Engineer: The target is a bacterial cupin type-2 domain-containing protein. The site spans several of its strands and the neighboring loops, and the binder is a nanobody.

Target sequence: MQFSCQEVNHCMIHFNDSERPFKEGDCGPKYLGSDSHSEWGVLVLKPGQGSRLYGRHFHKVVAETFYILEGSVHFWIEGKEFEGRVGDIVTVEPHEKHWLENRGDGDFRAVFIKVPFDPTDRHPF

Starting nanobody: DVQLQESGGGLVQAGGSLRLSCAASGSISSFFNIGWWRQAPGKEREFVARIISGGRIILADSVKGRFTISIDSAENTLALQMNRLKPEDTAVYYCFAMDGGYYWGQGTQVTVSS

Numbering is sequential along each chain, not an antibody scheme. How do the two meet?

Analyst: All structures and outcomes here are computed predictions, plausible but not confirmed by measurement. The binder's CDR1 and CDR2 lie along target L32 to S36. CDR3 reaches target R20, Y31, E39 and F117, while the framework rests against target P119 and T120. This design starts as the running best, which each candidate is built on and compared with.

Engineer: What does F32V/N33W/S53Q/M98I do?

Analyst: Predicted affinity is about the same, so the starting design stays. Binder W33 and I98 reach target F117, and binder Q53 hydrogen-bonds to target R20. However, the pose shifts, and binder V32, I52 and I58 lose contact with target M1, D35 and S36, respectively. Gains and losses may cancel.

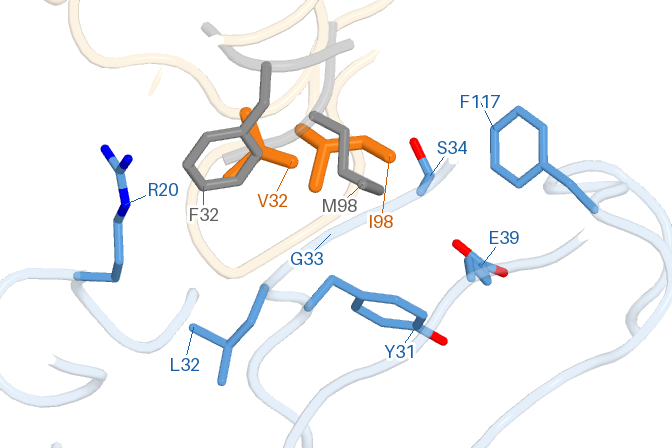
F32V/M98I near target Y31, L32 and F117, with old side chains gray, new ones orange and target residues blue. In every panel, a dashed line is a polar contact in that particular model; only those that persist from model to model count as bonds in the text.

Engineer: And F32R/S53R/G101D/Y102W?

Analyst: Predicted affinity decreases sharply, and no reliable pose emerges. The mutations add three charges and remove the binder Y102 hydroxyl, which bonds to target E39. Either could hurt, but the effects cannot be separated.

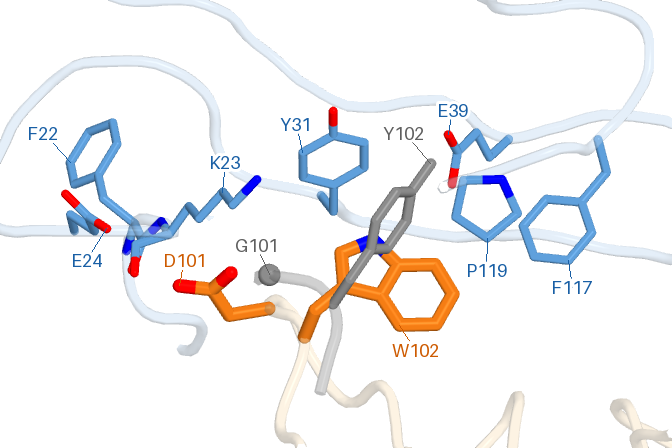
Y102W/G101D beside target K23, Y31 and E39.

Engineer: How does S29F/F32Y/I52F fare?

Analyst: It is expected to be a much weaker binder, with no dependable placement. In the running best, binder F32 lies against target L32 and G33, and binder I52 against target D35. All three side chains grow, so crowding is one possibility.

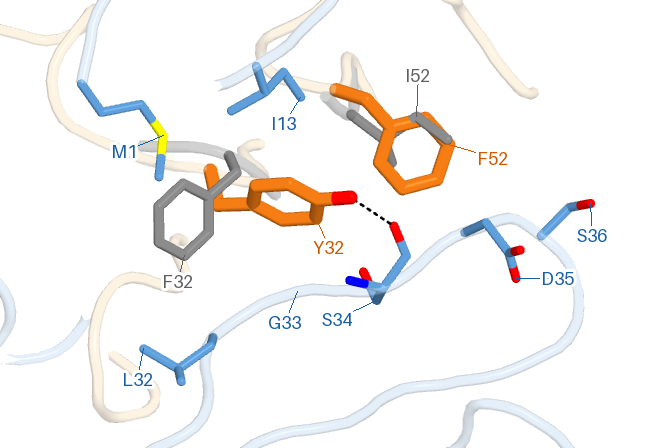
F32Y/I52F along target L32 to S36.

Engineer: What about S29T/N33G/G55S/G101R?

Analyst: Predicted affinity is lower, and the pose is uncertain. Glycine removes the side chain of binder N33, which hydrogen-bonds to target S34. The other three positions only graze the target beforehand, and no single cause stands out.

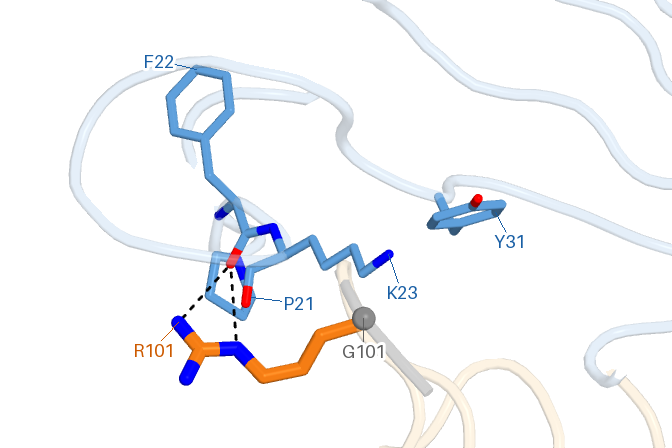
G101R near target K23 and Y31.

Engineer: What happens with F32Y alone?

Analyst: Predicted affinity hardly changes, and the mutation is not kept. The ring stays on target L32, trading target M1 and G33 for F15. Either aromatic side chain seems acceptable.

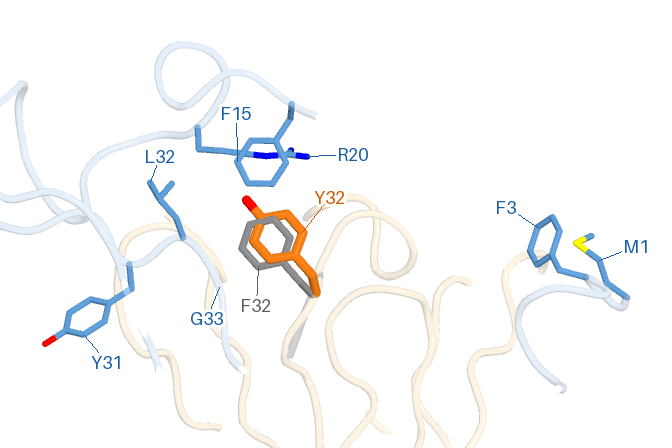
F32Y among target M1, F15, L32 and G33.

Engineer: And N33A?

Analyst: Predicted affinity increases, making this the running best. Alanine gives up the hydrogen bond to target S34 and touches target F117, a suitable neighbor for a methyl group. Binder R50 also loses its bond to target S34, but the binder F32 backbone gains one, and binder E44 forms a salt bridge with target K60. The benefit may come from this wider adjustment.

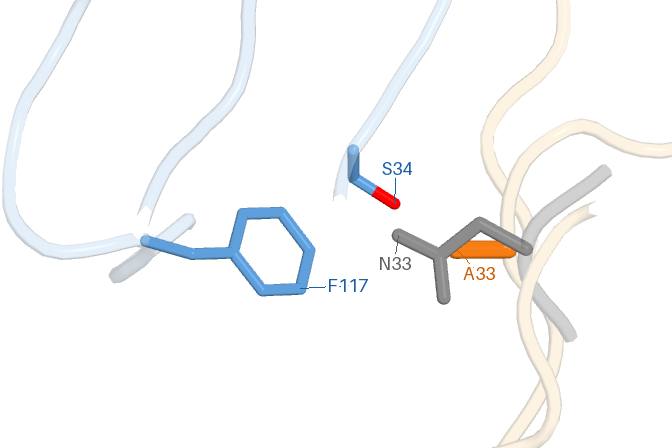
N33A beside target S34 and F117.

Engineer: What does S30R/F32Y/R56E give?

Analyst: Predicted affinity is far lower, and the binder's position is unresolved. Binder S30 has a backbone hydrogen bond to target R20, so arginine there may meet charge repulsion. The charge reversal at binder 56, near target S36, could also contribute.

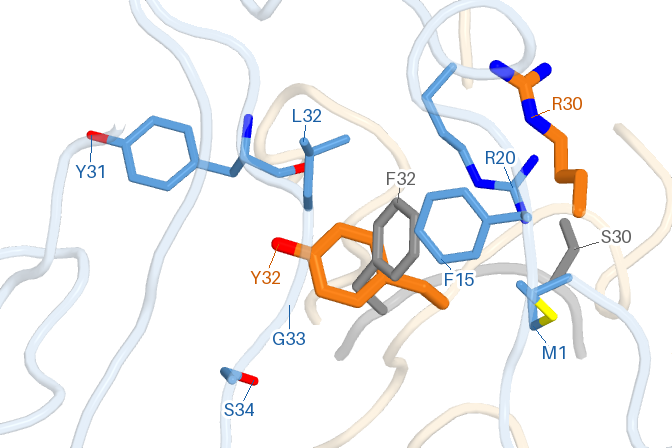
F32Y/S30R near target F15, R20 and L32.

Engineer: How about R50L/G100A/Y102F?

Analyst: This candidate is expected to be a far weaker binder, and it has no trustworthy pose. It removes the groups through which binder R50 bonds to the target D35 backbone and binder Y102 to target E39. It also adds a methyl where binder G100 pairs with the backbone of target Y31. Any of these could matter.

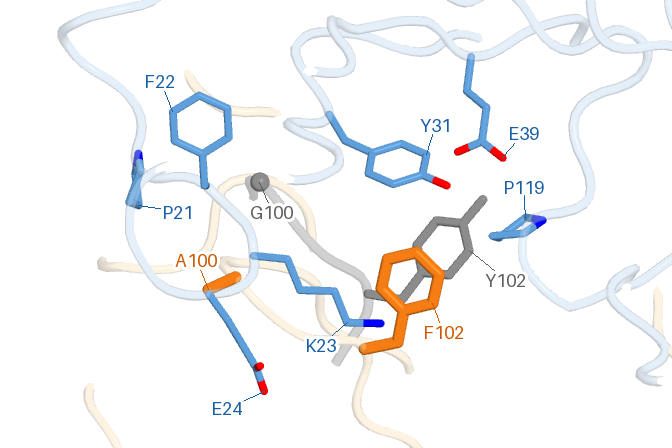
Y102F/G100A beside target Y31, E39 and P119.

Engineer: And S30D?

Analyst: Predicted affinity is essentially unchanged, so the running best stands. The backbone hydrogen bond to target R20 disappears, and aspartate only brushes that arginine despite their opposite charges.

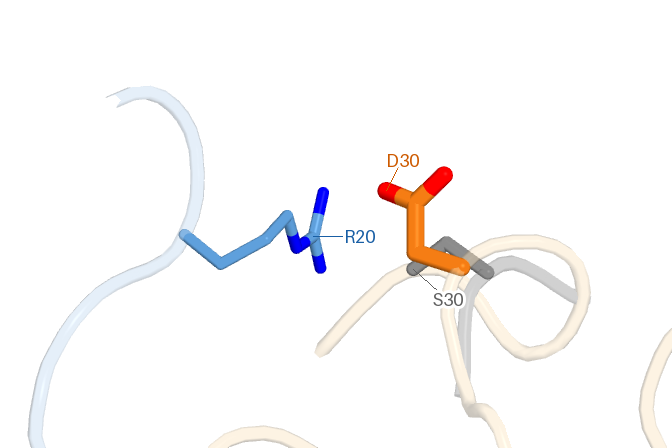
S30D next to target R20.

Engineer: What about S30D/A33D/S53R?

Analyst: Predicted affinity is higher, and all three mutations carry forward. Binder D33 exchanges alanine's contact with target F117 for a hydrogen bond to target S34, to which binder R50 bonds again. Binder R53 settles against target I13, although near the like charge of target R20, and binder G54 pairs backbones with target C11. Since S30D alone is neutral, the other two probably matter more, but neither is isolated.

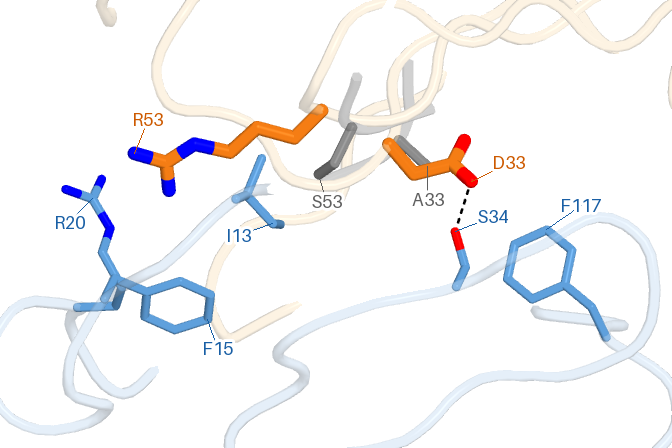
A33D/S53R with target I13, R20, S34 and F117.

Engineer: What does M98I do on its own?

Analyst: Predicted affinity stays level, and methionine remains. Isoleucine keeps the contact with target Y31 and swaps target G33 for F117, while binder F96 leaves that same ring and binder R50 loses its bond to target S34. It looks like an even trade.

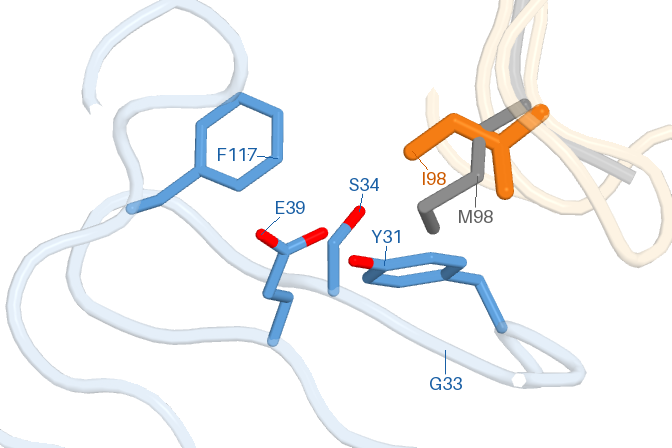
M98I among target Y31, G33 and F117.

Engineer: And F32H?

Analyst: Predicted affinity decreases. Histidine still meets target F15, L32 and G33 but loses target R20, and other binder contacts with target D35, F117 and T120 drop away. A more polar ring may suit this largely nonpolar patch less well.

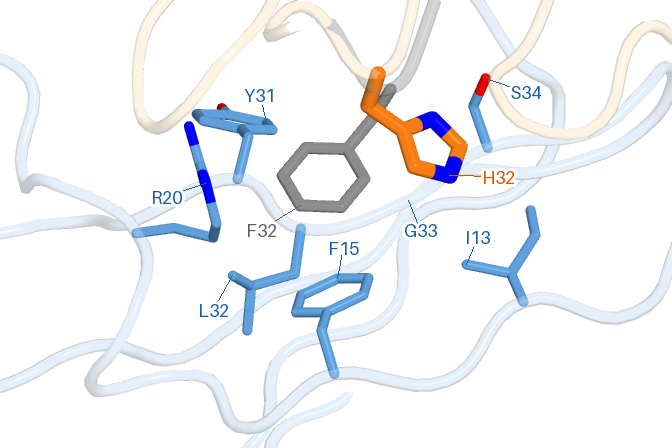
F32H against target F15, R20, L32 and G33.

Engineer: How does I52T/M98L/G100M/Y102L compare?

Analyst: Predicted affinity decreases greatly, leaving no credible pose. Leucine cannot reproduce the hydrogen bond from binder Y102 to target E39, and methionine at binder 100 may obstruct backbone pairing with target Y31. With four mutations together, both explanations are tentative.

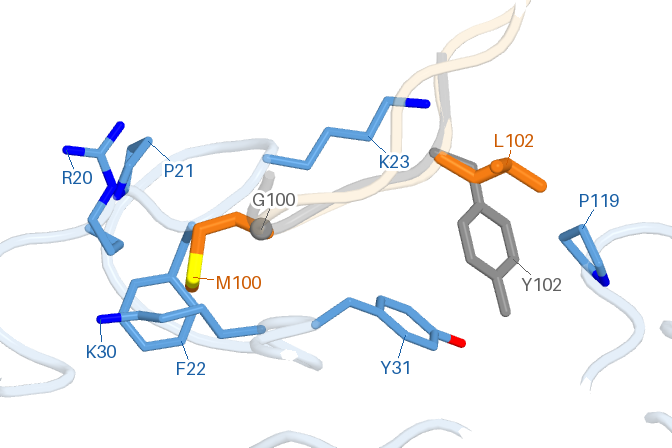
Y102L/G100M laid onto the earlier design's pose, near target K23, Y31 and P119.

Engineer: What comes of R53W/G55Y/F96M/M98I?

Analyst: It is expected to be a stronger binder and becomes the running best. Binder W53 spreads over target M1, F3, I13, F15 and G33, and no longer puts a positive charge near target R20. Binder Y55 reaches target C5 and C11. Large rings plausibly suit this nonpolar surface. Binder I98 picks up target F117, whereas binder M96 loses target P119 and scarcely meets F117. The net result does not show which mutations help.

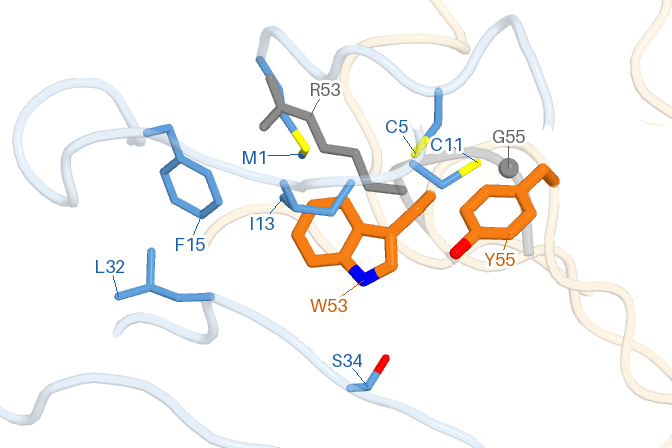
R53W/G55Y with target M1, C5, C11, I13 and F15.

Engineer: What if Y55G puts the glycine back?

Analyst: Predicted affinity is lower, so tyrosine stays. Its packing against target C5 and C11 is lost, and binder W53 slips off target F3. This isolates a contribution from binder Y55, probably through covering the two cysteines.

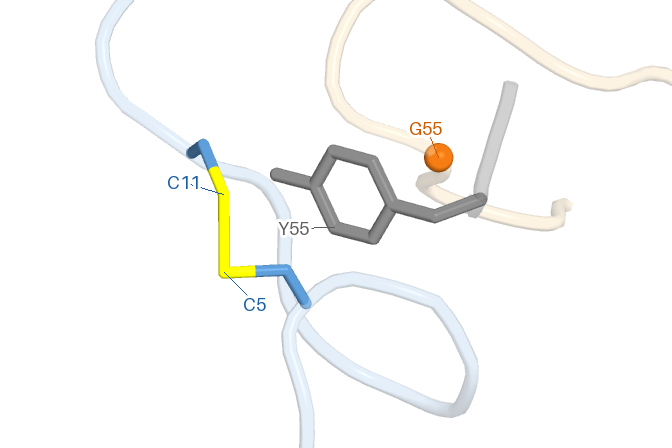
Y55G beside target C5 and C11.

Engineer: And G54P?

Analyst: Predicted affinity is much lower. Proline makes fuller contact with target F3, but binder W53 loses target F15 and G33, and binder I52 loses target S34. Its rigid backbone may prevent the loop shape that seats those neighbors.

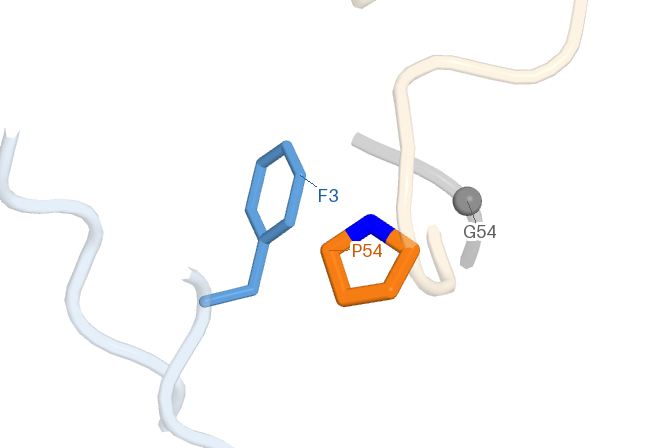
G54P next to target F3.

Engineer: What does F32Y do in this background?

Analyst: Predicted affinity is about equal, and phenylalanine is retained. Tyrosine hydrogen-bonds to the backbone of target Y31, L32 and G33, but gives up packing with target M1 and S34. The new bonds may only repay the cost of taking a hydroxyl out of water.

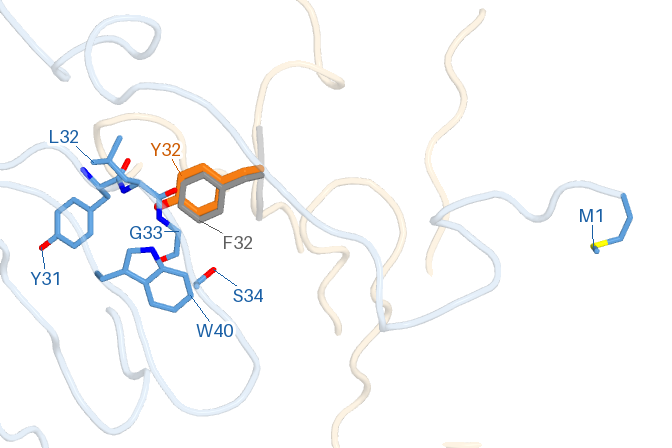
F32Y along target Y31, L32 and G33.

Engineer: What if M96F puts the phenylalanine back?

Analyst: Predicted affinity increases, and this candidate takes over as the running best. Where methionine makes little contact, the ring rests on target P119, and binder Y102 gains packing against target E39. Aromatic faces fit well against proline, which suggests that F96M is a cost hidden within the earlier combination.

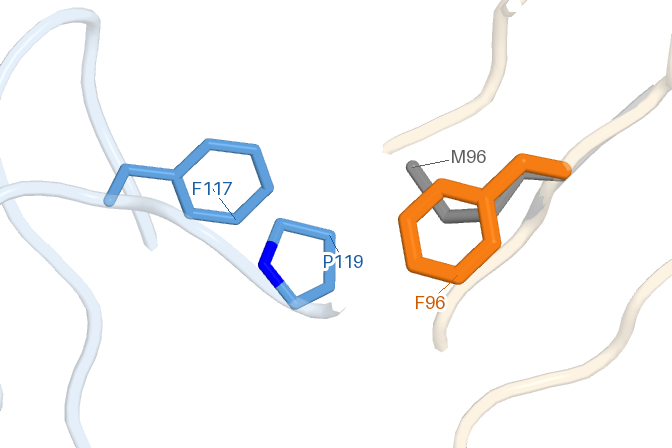
M96F beside target F117 and P119.

Engineer: And R50N?

Analyst: It is expected to be a weaker binder, so arginine stays. Binder R50 hydrogen-bonds to target S34 and the D35 backbone while lying against target F117. Asparagine holds no persistent contact, probably because it is too short.

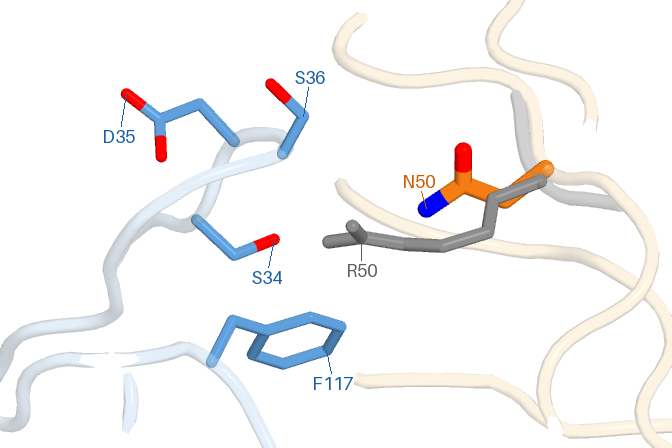
R50N near target S34, D35 and F117.

Engineer: Which design is best overall?

Analyst: The one resulting from M96F, which differs from the start by S30D/N33D/S53W/G55Y/M98I. Its predicted affinity is far higher than the starting design's, and its interface is modelled with confidence.

Final nanobody: DVQLQESGGGLVQAGGSLRLSCAASGSISDFFDIGWWRQAPGKEREFVARIIWGYRIILADSVKGRFTISIDSAENTLALQMNRLKPEDTAVYYCFAIDGGYYWGQGTQVTVSS

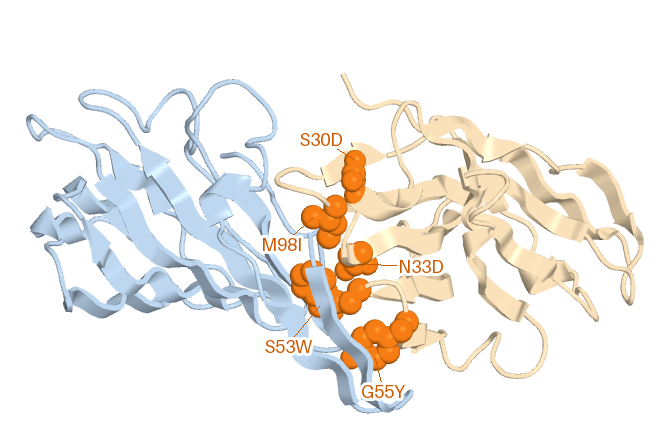
The whole final complex, with the target pale blue, the binder pale orange and side chains that differ from the start as orange spheres.

Engineer: What does this target want from a binder?

Analyst: The predictions favor aromatic rings on its nonpolar patches: tyrosine at binder 55 over target C5 and C11, phenylalanine at binder 96 on target P119, and phenylalanine or tyrosine at binder 32 against target L32. Tryptophan at binder 53 appears to suit target I13 and F15, though its effect is not isolated. At binder 98, methionine and isoleucine serve about equally beside target Y31.

They also favor the long reach of binder R50 toward target S34 and D35. Binder 33 does better with alanine than asparagine, and aspartate works in combination. In CDR3, the best design preserves the salt bridge from binder D99 to target R20, the backbone pairing of binder G100 with target Y31, and the hydrogen bond from binder Y102 to target E39. Framework W37 and W104 cover the target loop at P119 and T120.

In the binder, the predictions argue against proline at 54, histidine at 32, asparagine at 50, and removing the rings at 55 or 96. Changes at binder 100 to 102 also deserve caution: every candidate altering them has lower predicted affinity, although each carries other mutations too.